# Fitting an antibody to an Avibacterium sporulation protein

The binder, an antibody Fv, covers a patch of an Avibacterium sporulation protein made of a mostly polar helix face, a short strand and the loops around them. All structures here are modelled, and every effect on binding is a prediction rather than a measurement.

Target sequence: MTKDSLGKFKLSNANANSKLPVVGNVTEYGDIKVNGIITVSKAKYPETATHINDAINKGHPNILTIDRKGAAKRRREALSNIPAKKGFDRDEYPPAMFAEGGKNSSIRYISPSDNRGAGSCIGIQCRKFNDGDKIKIEIRE

Starting binder: VH: EVQLVESGGGLVQPGGSLRLSCAASGFTFNDESYHWVRQAPGKGLEWVARIFFFNLKTRYADSVKGRFTISADTSKNTAYLQMNSLRAEDTAVYYCSRDDDLIGLGLGVWGQGTLVTVSS VL: DIQMTQSPSSLSASVGDRVTITCRASQDIFSNLAWYQQKPGKAPKLLIYSASRLYSGVPSRFSGSRSGTDFTLTISSLQPEDFATYYCQQSGSLGLTFGQGTKVEIK

Co-folded model of the target and the binder:
Amino acid sequence: MTKDSLGKFKLSNANANSKLPVVGNVTEYGDIKVNGIITVSKAKYPETATHINDAINKGHPNILTIDRKGAAKRRREALSNIPAKKGFDRDEYPPAMFAEGGKNSSIRYISPSDNRGAGSCIGIQCRKFNDGDKIKIEIRE
Amino acid sequence: EVQLVESGGGLVQPGGSLRLSCAASGFTFNDESYHWVRQAPGKGLEWVARIFFFNLKTRYADSVKGRFTISADTSKNTAYLQMNSLRAEDTAVYYCSRDDDLIGLGLGVWGQGTLVTVSS
Amino acid sequence: DIQMTQSPSSLSASVGDRVTITCRASQDIFSNLAWYQQKPGKAPKLLIYSASRLYSGVPSRFSGSRSGTDFTLTISSLQPEDFATYYCQQSGSLGLTFGQGTKVEIK
Repeated sequence: MTKDSLGKFKLSNANANSKLPVVGNVTEYGDIKVNGIITVSKAKYPETATHINDAINKGHPNILTIDRKGAAKRRREALSNIPAKKGFDRDEYPPAMFAEGGKNSSIRYISPSDNRGAGSCIGIQCRKFNDGDKIKIEIRE
Repeated sequence: EVQLVESGGGLVQPGGSLRLSCAASGFTFNDESYHWVRQAPGKGLEWVARIFFFNLKTRYADSVKGRFTISADTSKNTAYLQMNSLRAEDTAVYYCSRDDDLIGLGLGVWGQGTLVTVSS
Repeated sequence: DIQMTQSPSSLSASVGDRVTITCRASQDIFSNLAWYQQKPGKAPKLLIYSASRLYSGVPSRFSGSRSGTDFTLTISSLQPEDFATYYCQQSGSLGLTFGQGTKVEIK
């Protein structure tokens, strides 16, 4: 399955009751509707926020599909050729919990405290969504 | 260990063309990009262009847009700079450089530079 | 384009001095700021990446810091091999910009 040039997704598991409020929502990527927005604080998690911003600027997506059951495989694929570095975590964007992650994710060495804090923050915000739901990730202050 | 070797510099008349090459050795990551950076005699560093290996997207400095084209052959680990409509102000040492996105955008690997002289 | 204002353009210092060089970005670039050292006839060398991270093999007398859009390179105790030209470089967008450079000369 591939994403078309307009960013439209036709996922078979998109029939869950997880829907965006429809009124007033038009994304800059055409007709893609999202089930919610999650944020990462630049002030609290500066290294993760910088990595997210850089990855989006160079072409990684900011509308992501939750897929928890594929996460372990995508993490292995993303990190298979990236050595561990003492004092750092290997941050992935998109994160492995999203279908857009995996082998082609952007990888960056960042501090463990920033990575763990931001990862927890993302995870908490995503708990109300089901697999197949789409979210937009944004950087805030 | 990564090394970059530039080639293709030389003397060219205004309005002429040159193609620079930057051959890389060593391993690469998905999100690496290659850059051309130039330095006119006695002057500071000027970024010229970049290409991302993972999607071949490019960016150019305003001073070279429409005249220069960066490209890559990822199977050969080689980046190129096609320079057309050359002007005297393009005279510089041209460095190839590579970032390593694992550490953030910092140009950690540089070639030796190749001199381009645009003169009548 | 993001403009980088680097100061001073030159300075004279003695071995052992503390040297401070600054760059200001025209807009928020997060921590996307690198510092380079260049000696005549040589390619630049990366010193600091991500505003404050020391690049591999760089002596610990070099440090970088950020306050908003203001960035500082510090050499805590200048050594004879540190007489060179220093450049900051932003990568907050896909187009890069160097500062104009700071020549550090022997007093």

Binder residues are marked HC (heavy chain) or LC (light chain) and numbered sequentially along each chain; unmarked residues belong to the target. Each step is compared with the baseline, the best design so far.

## The strand and the helix face

Problem: What does HC D101S do in CDR-H3?

Solution: The variant is predicted to bind better and becomes the baseline. Serine gives up the aspartate's salt bridges with K58 and R108, keeps the backbone hydrogen bond to R108 and bonds to the I107 backbone. HC L102 also gains a backbone pairing with I107, so fitting the strand may matter more here than matching charge.

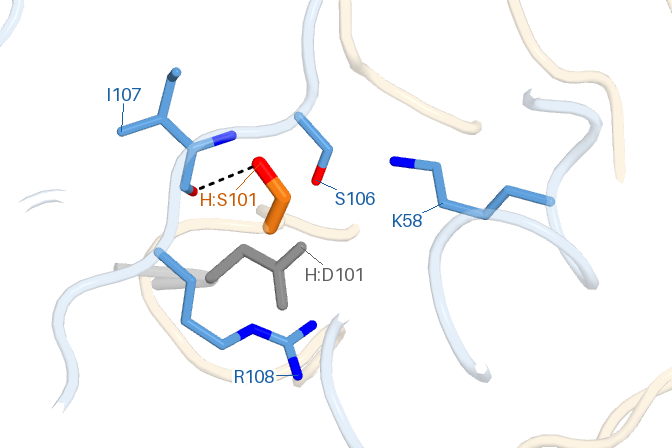
HC D101S beside K58, I107 and R108, with the old side chain gray, the new one orange and target residues blue. Only one of the repeated predictions is pictured each time, with dashes for its possible hydrogen bonds; the description keeps to bonds found in a majority of the models.

Problem: How does LC F30L fare in CDR-L1?

Solution: The modelled interface deteriorates, and the baseline stands. Leucine still rests against K42, A49 and T50 but misses N53 and I139, which the larger ring reaches.

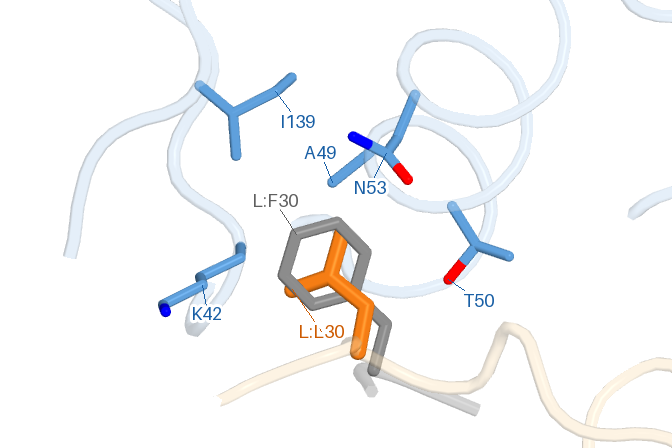
LC F30L near K42, A49, T50, N53 and I139.

Problem: What follows from HC K57N in CDR-H2?

Solution: Predicted binding improves, and the mutation is kept. Lysine only grazes K58 and G59, whereas asparagine settles against G59. The binder shifts, bringing HC S33 and HC R50 onto K58, though contacts with D54 and the new I107 pairing are lost. Removing a positive charge near K58 plausibly helps.

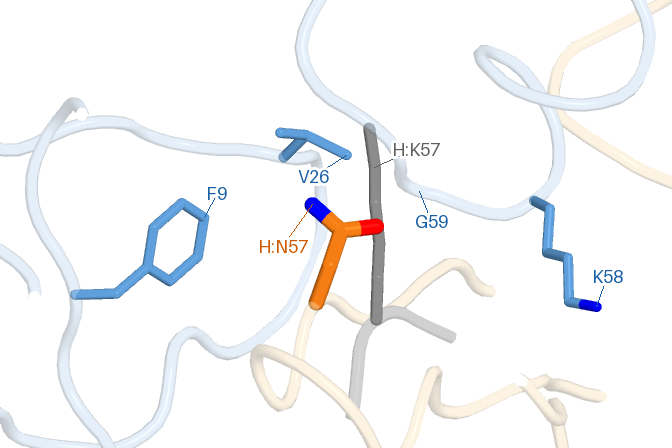
HC K57N with F9, V26, K58 and G59.

Problem: What happens with LC G92R in CDR-L3?

Solution: This design is predicted to bind worse and is set aside. The glycine backbone hydrogen-bonds to N53 and N57, while arginine merely brushes N53. In the shifted complex HC D31 gains contacts with K58 and S106, but HC R50 loses its bonds to the helix backbone.

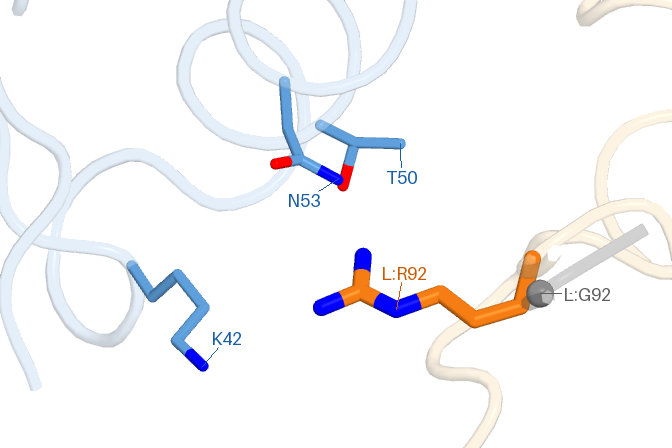
LC G92R near K42, T50 and N53, with the old binder overlaid on the new pose.

Problem: What is the effect of LC S31D in CDR-L1?

Solution: The modelled interface deteriorates sharply, so serine stays. Both residues only skim T50, and the contacts do not explain so large a loss. The binder moves, perhaps because the added negative charge is unwelcome near E47.

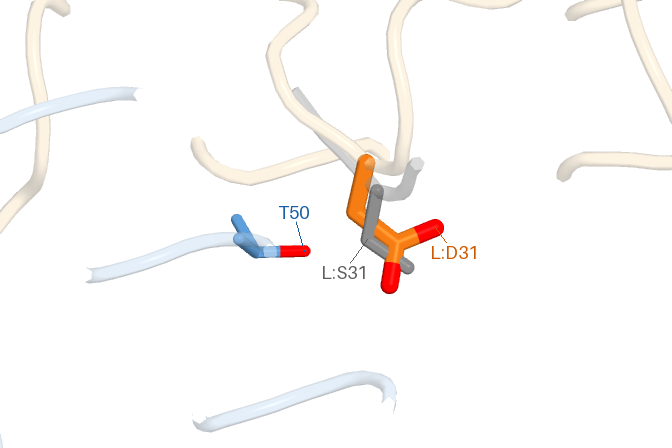
LC S31D beside T50.

Problem: How does the design respond to HC G104K in CDR-H3?

Solution: It is predicted to bind far worse, and the mutation is dropped. Glycine lies in light contact with D54 and R108, whereas the lysine variant cannot be placed reliably on the target. A long, positive side chain may lack room or be repelled by R108.

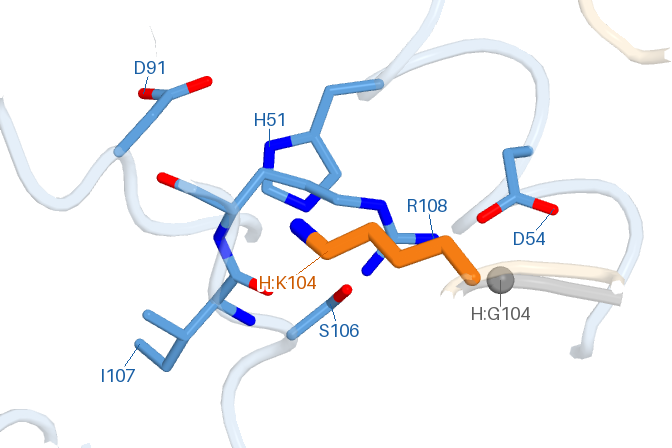
HC G104K overlaid on the baseline's pose, near H51, D54, D91 and R108.

Problem: What comes of LC N32S in CDR-L1?

Solution: The modelled interface improves, giving a new baseline. Asparagine bonds to N53 and the T50 backbone and leans on D54; serine instead hydrogen-bonds to D54. A small hydroxyl may suit that carboxylate well enough to offset the HC contacts with K58, R108 and D54 that are lost as the binder shifts.

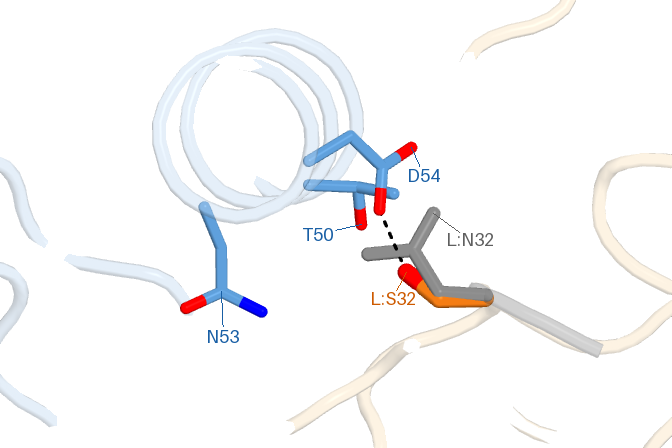
LC N32S with T50, N53 and D54.

## Around the end of the helix

Problem: What does HC F52W do in CDR-H2?

Solution: Predicted binding is about the same, so the baseline stands. Either ring lies against K58, G59 and H60. CDR-H3 gains hydrogen bonds to the strand while other CDR-H2 residues lose contact with G59, changes that may cancel.

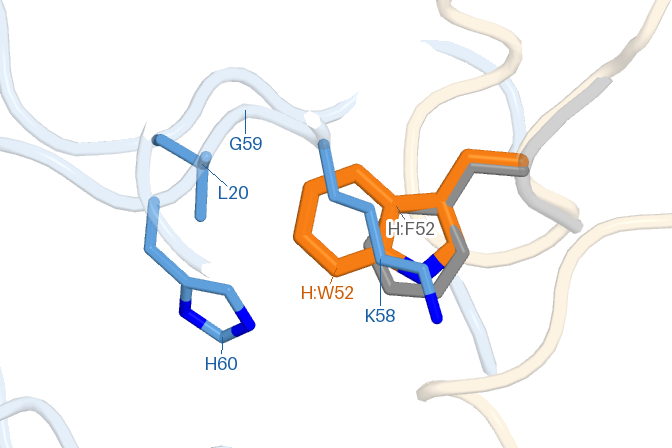
HC F52W near K58, G59 and H60, with the old binder overlaid on the new pose.

Problem: How does LC G92S fare?

Solution: The variant is predicted to bind worse and is not kept. Serine retains the backbone bond to N53 and adds a side-chain bond there, but loses the bond to N57. Arginine also loses that bond, which suggests that glycine lets the loop approach N57 in a way these side chains hinder.

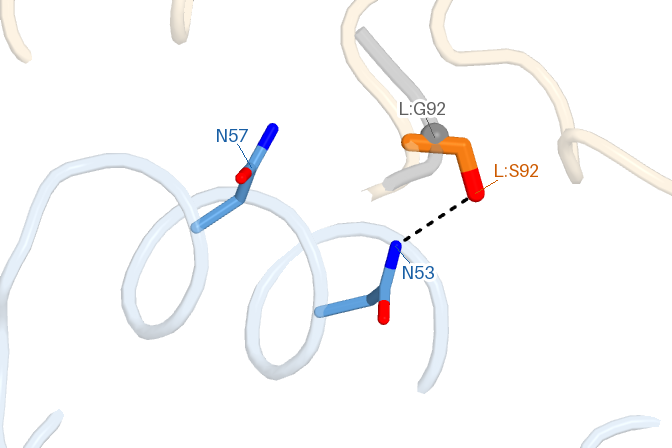
LC G92S beside N53 and N57, with the old binder overlaid on the new pose.

Problem: What does LC F30L do on the current baseline?

Solution: This time the modelled interface holds about level, and phenylalanine stays. Leucine loses A49 and I139 but keeps K42, T50 and now N53. The cost of this mutation seems to depend on the surrounding design.

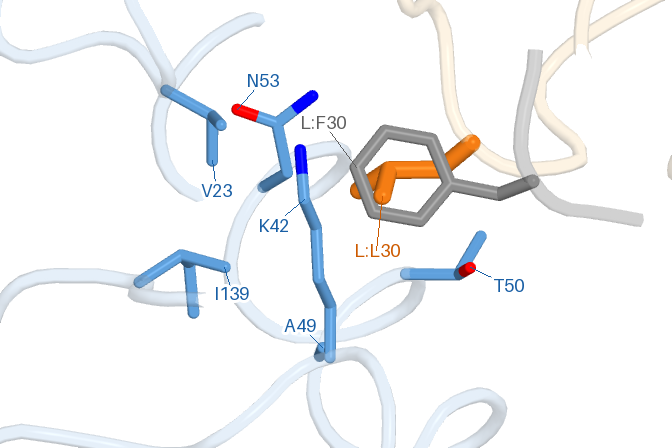
LC F30L with K42, A49, T50, N53 and I139.

Problem: What follows from LC S93Y in CDR-L3?

Solution: Little changes in predicted binding, and the mutation is left out. A backbone hydrogen bond to N57 gives way to a glancing touch, and LC L94 also slips off N57. The contacts do not show why these losses are tolerated.

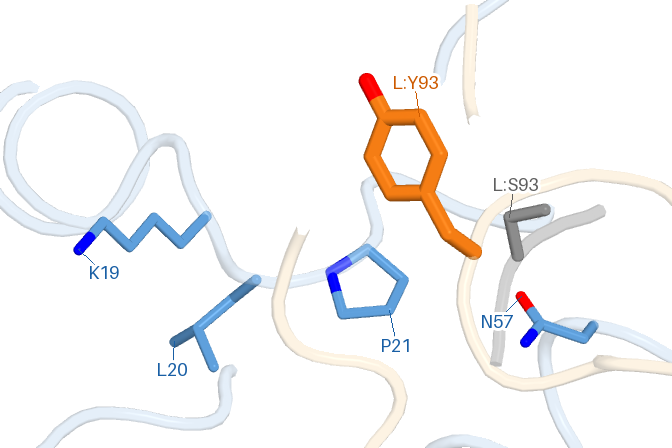
LC S93Y near K19, L20, P21 and N57.

Problem: What is the effect of LC L94T, next door?

Solution: The design is predicted to bind about as well as the baseline, which remains. The shorter threonine hardly reaches N57, where leucine makes close contact. New HC contacts with K58 and N104 may compensate.

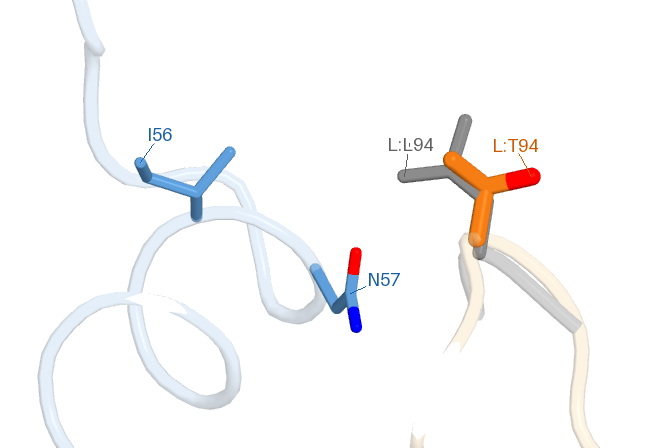
LC L94T beside I56 and N57.

## Along the length of the helix

Problem: What happens when HC E32D, HC F52W, LC F30L and LC S31L come together?

Solution: The modelled interface improves, and all four enter the baseline. HC E32 has no stable contact, but HC D32 sits against K58 and forms a salt bridge with it. Where serine only skims T50, LC L31 covers P46, E47 and T50 and bonds to T50 through its backbone.

HC W52 keeps only K58, while HC F54 picks up G59 and H60 and HC R50 loses its hold on the helix. LC L30 again touches K42, T50 and N53. HC F52W and LC F30L each make little difference alone on this baseline, which points to the other mutations or to their combination, but none can be credited individually.

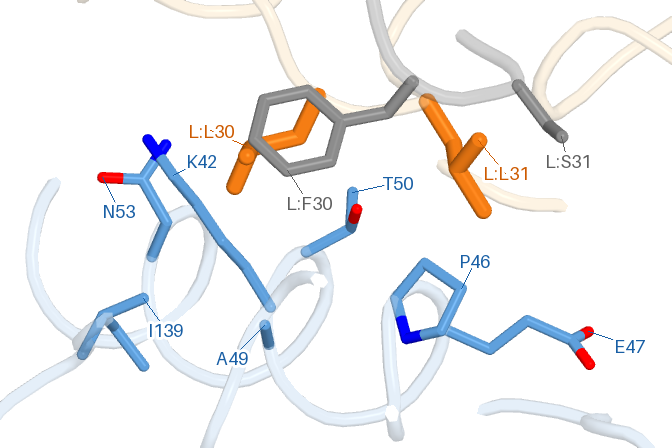
LC F30L and LC S31L with K42, P46, E47, T50 and N53.

Problem: How does the design respond to LC L30A?

Solution: It is predicted to bind worse, so leucine stays. Alanine loses N53 and scarcely meets K42 and T50, probably because a methyl group is too short to span them. The accompanying shift puts LC D28 near the like-charged E141 and draws HC F54 off G59.

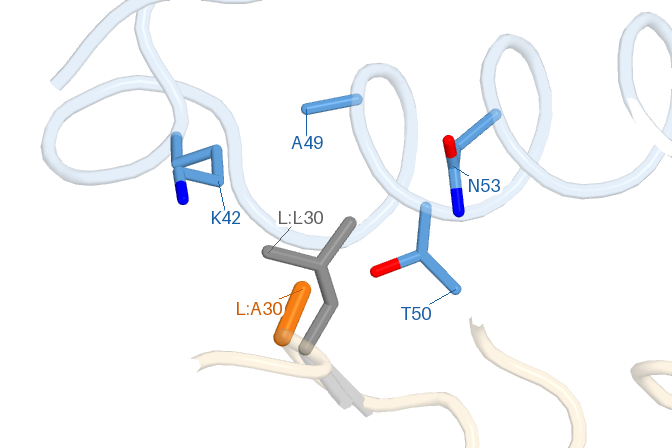
LC L30A near K42, A49, T50 and N53.

## The whole interface

The best design carries HC E32D, HC F52W, HC K57N and HC D101S, with LC F30L, LC S31L and LC N32S. It is predicted to bind far better than the start, and its interface is modelled with confidence.

Final binder: VH: EVQLVESGGGLVQPGGSLRLSCAASGFTFNDDSYHWVRQAPGKGLEWVARIWFFNLNTRYADSVKGRFTISADTSKNTAYLQMNSLRAEDTAVYYCSRDDSLIGLGLGVWGQGTLVTVSS VL: DIQMTQSPSSLSASVGDRVTITCRASQDILLSLAWYQQKPGKAPKLLIYSASRLYSGVPSRFSGSRSGTDFTLTISSLQPEDFATYYCQQSGSLGLTFGQGTKVEIK

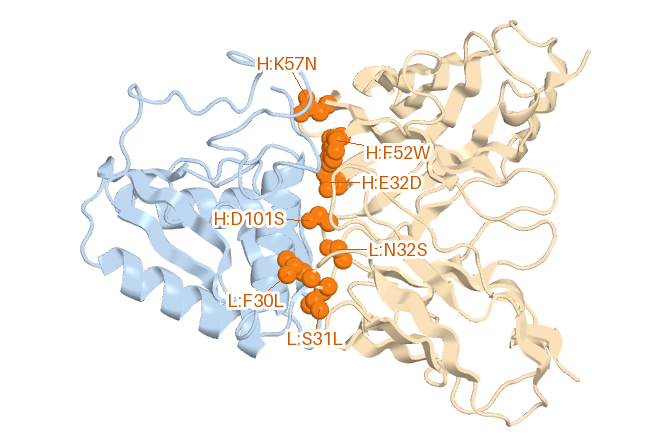
The final complex, with the target pale blue, the binder pale orange and side chains that differ from the start as orange spheres.

At the target's strand, the predictions favor a small, neutral hydrogen-bonding residue at HC 101, beside a hydrophobic HC L102 that pairs with the I107 and Y109 backbones. Around K58, they favor a combination of acidic HC D32, aromatic HC W52 and HC F54, and polar HC N55, with asparagine rather than lysine at HC 57.

Along the helix, the favored design has sizeable hydrophobic side chains at LC 30 and LC 31, a serine at LC 32 for D54, and glycine at LC 92 for the backbone bond to N57. Salt bridges from LC D28 to K42 and from LC R53 to E47 appear in both the starting and final models, though no step tests them. The predictions argue against alanine at LC 30, aspartate at LC 31, arginine or serine at LC 92, and lysine at HC 104.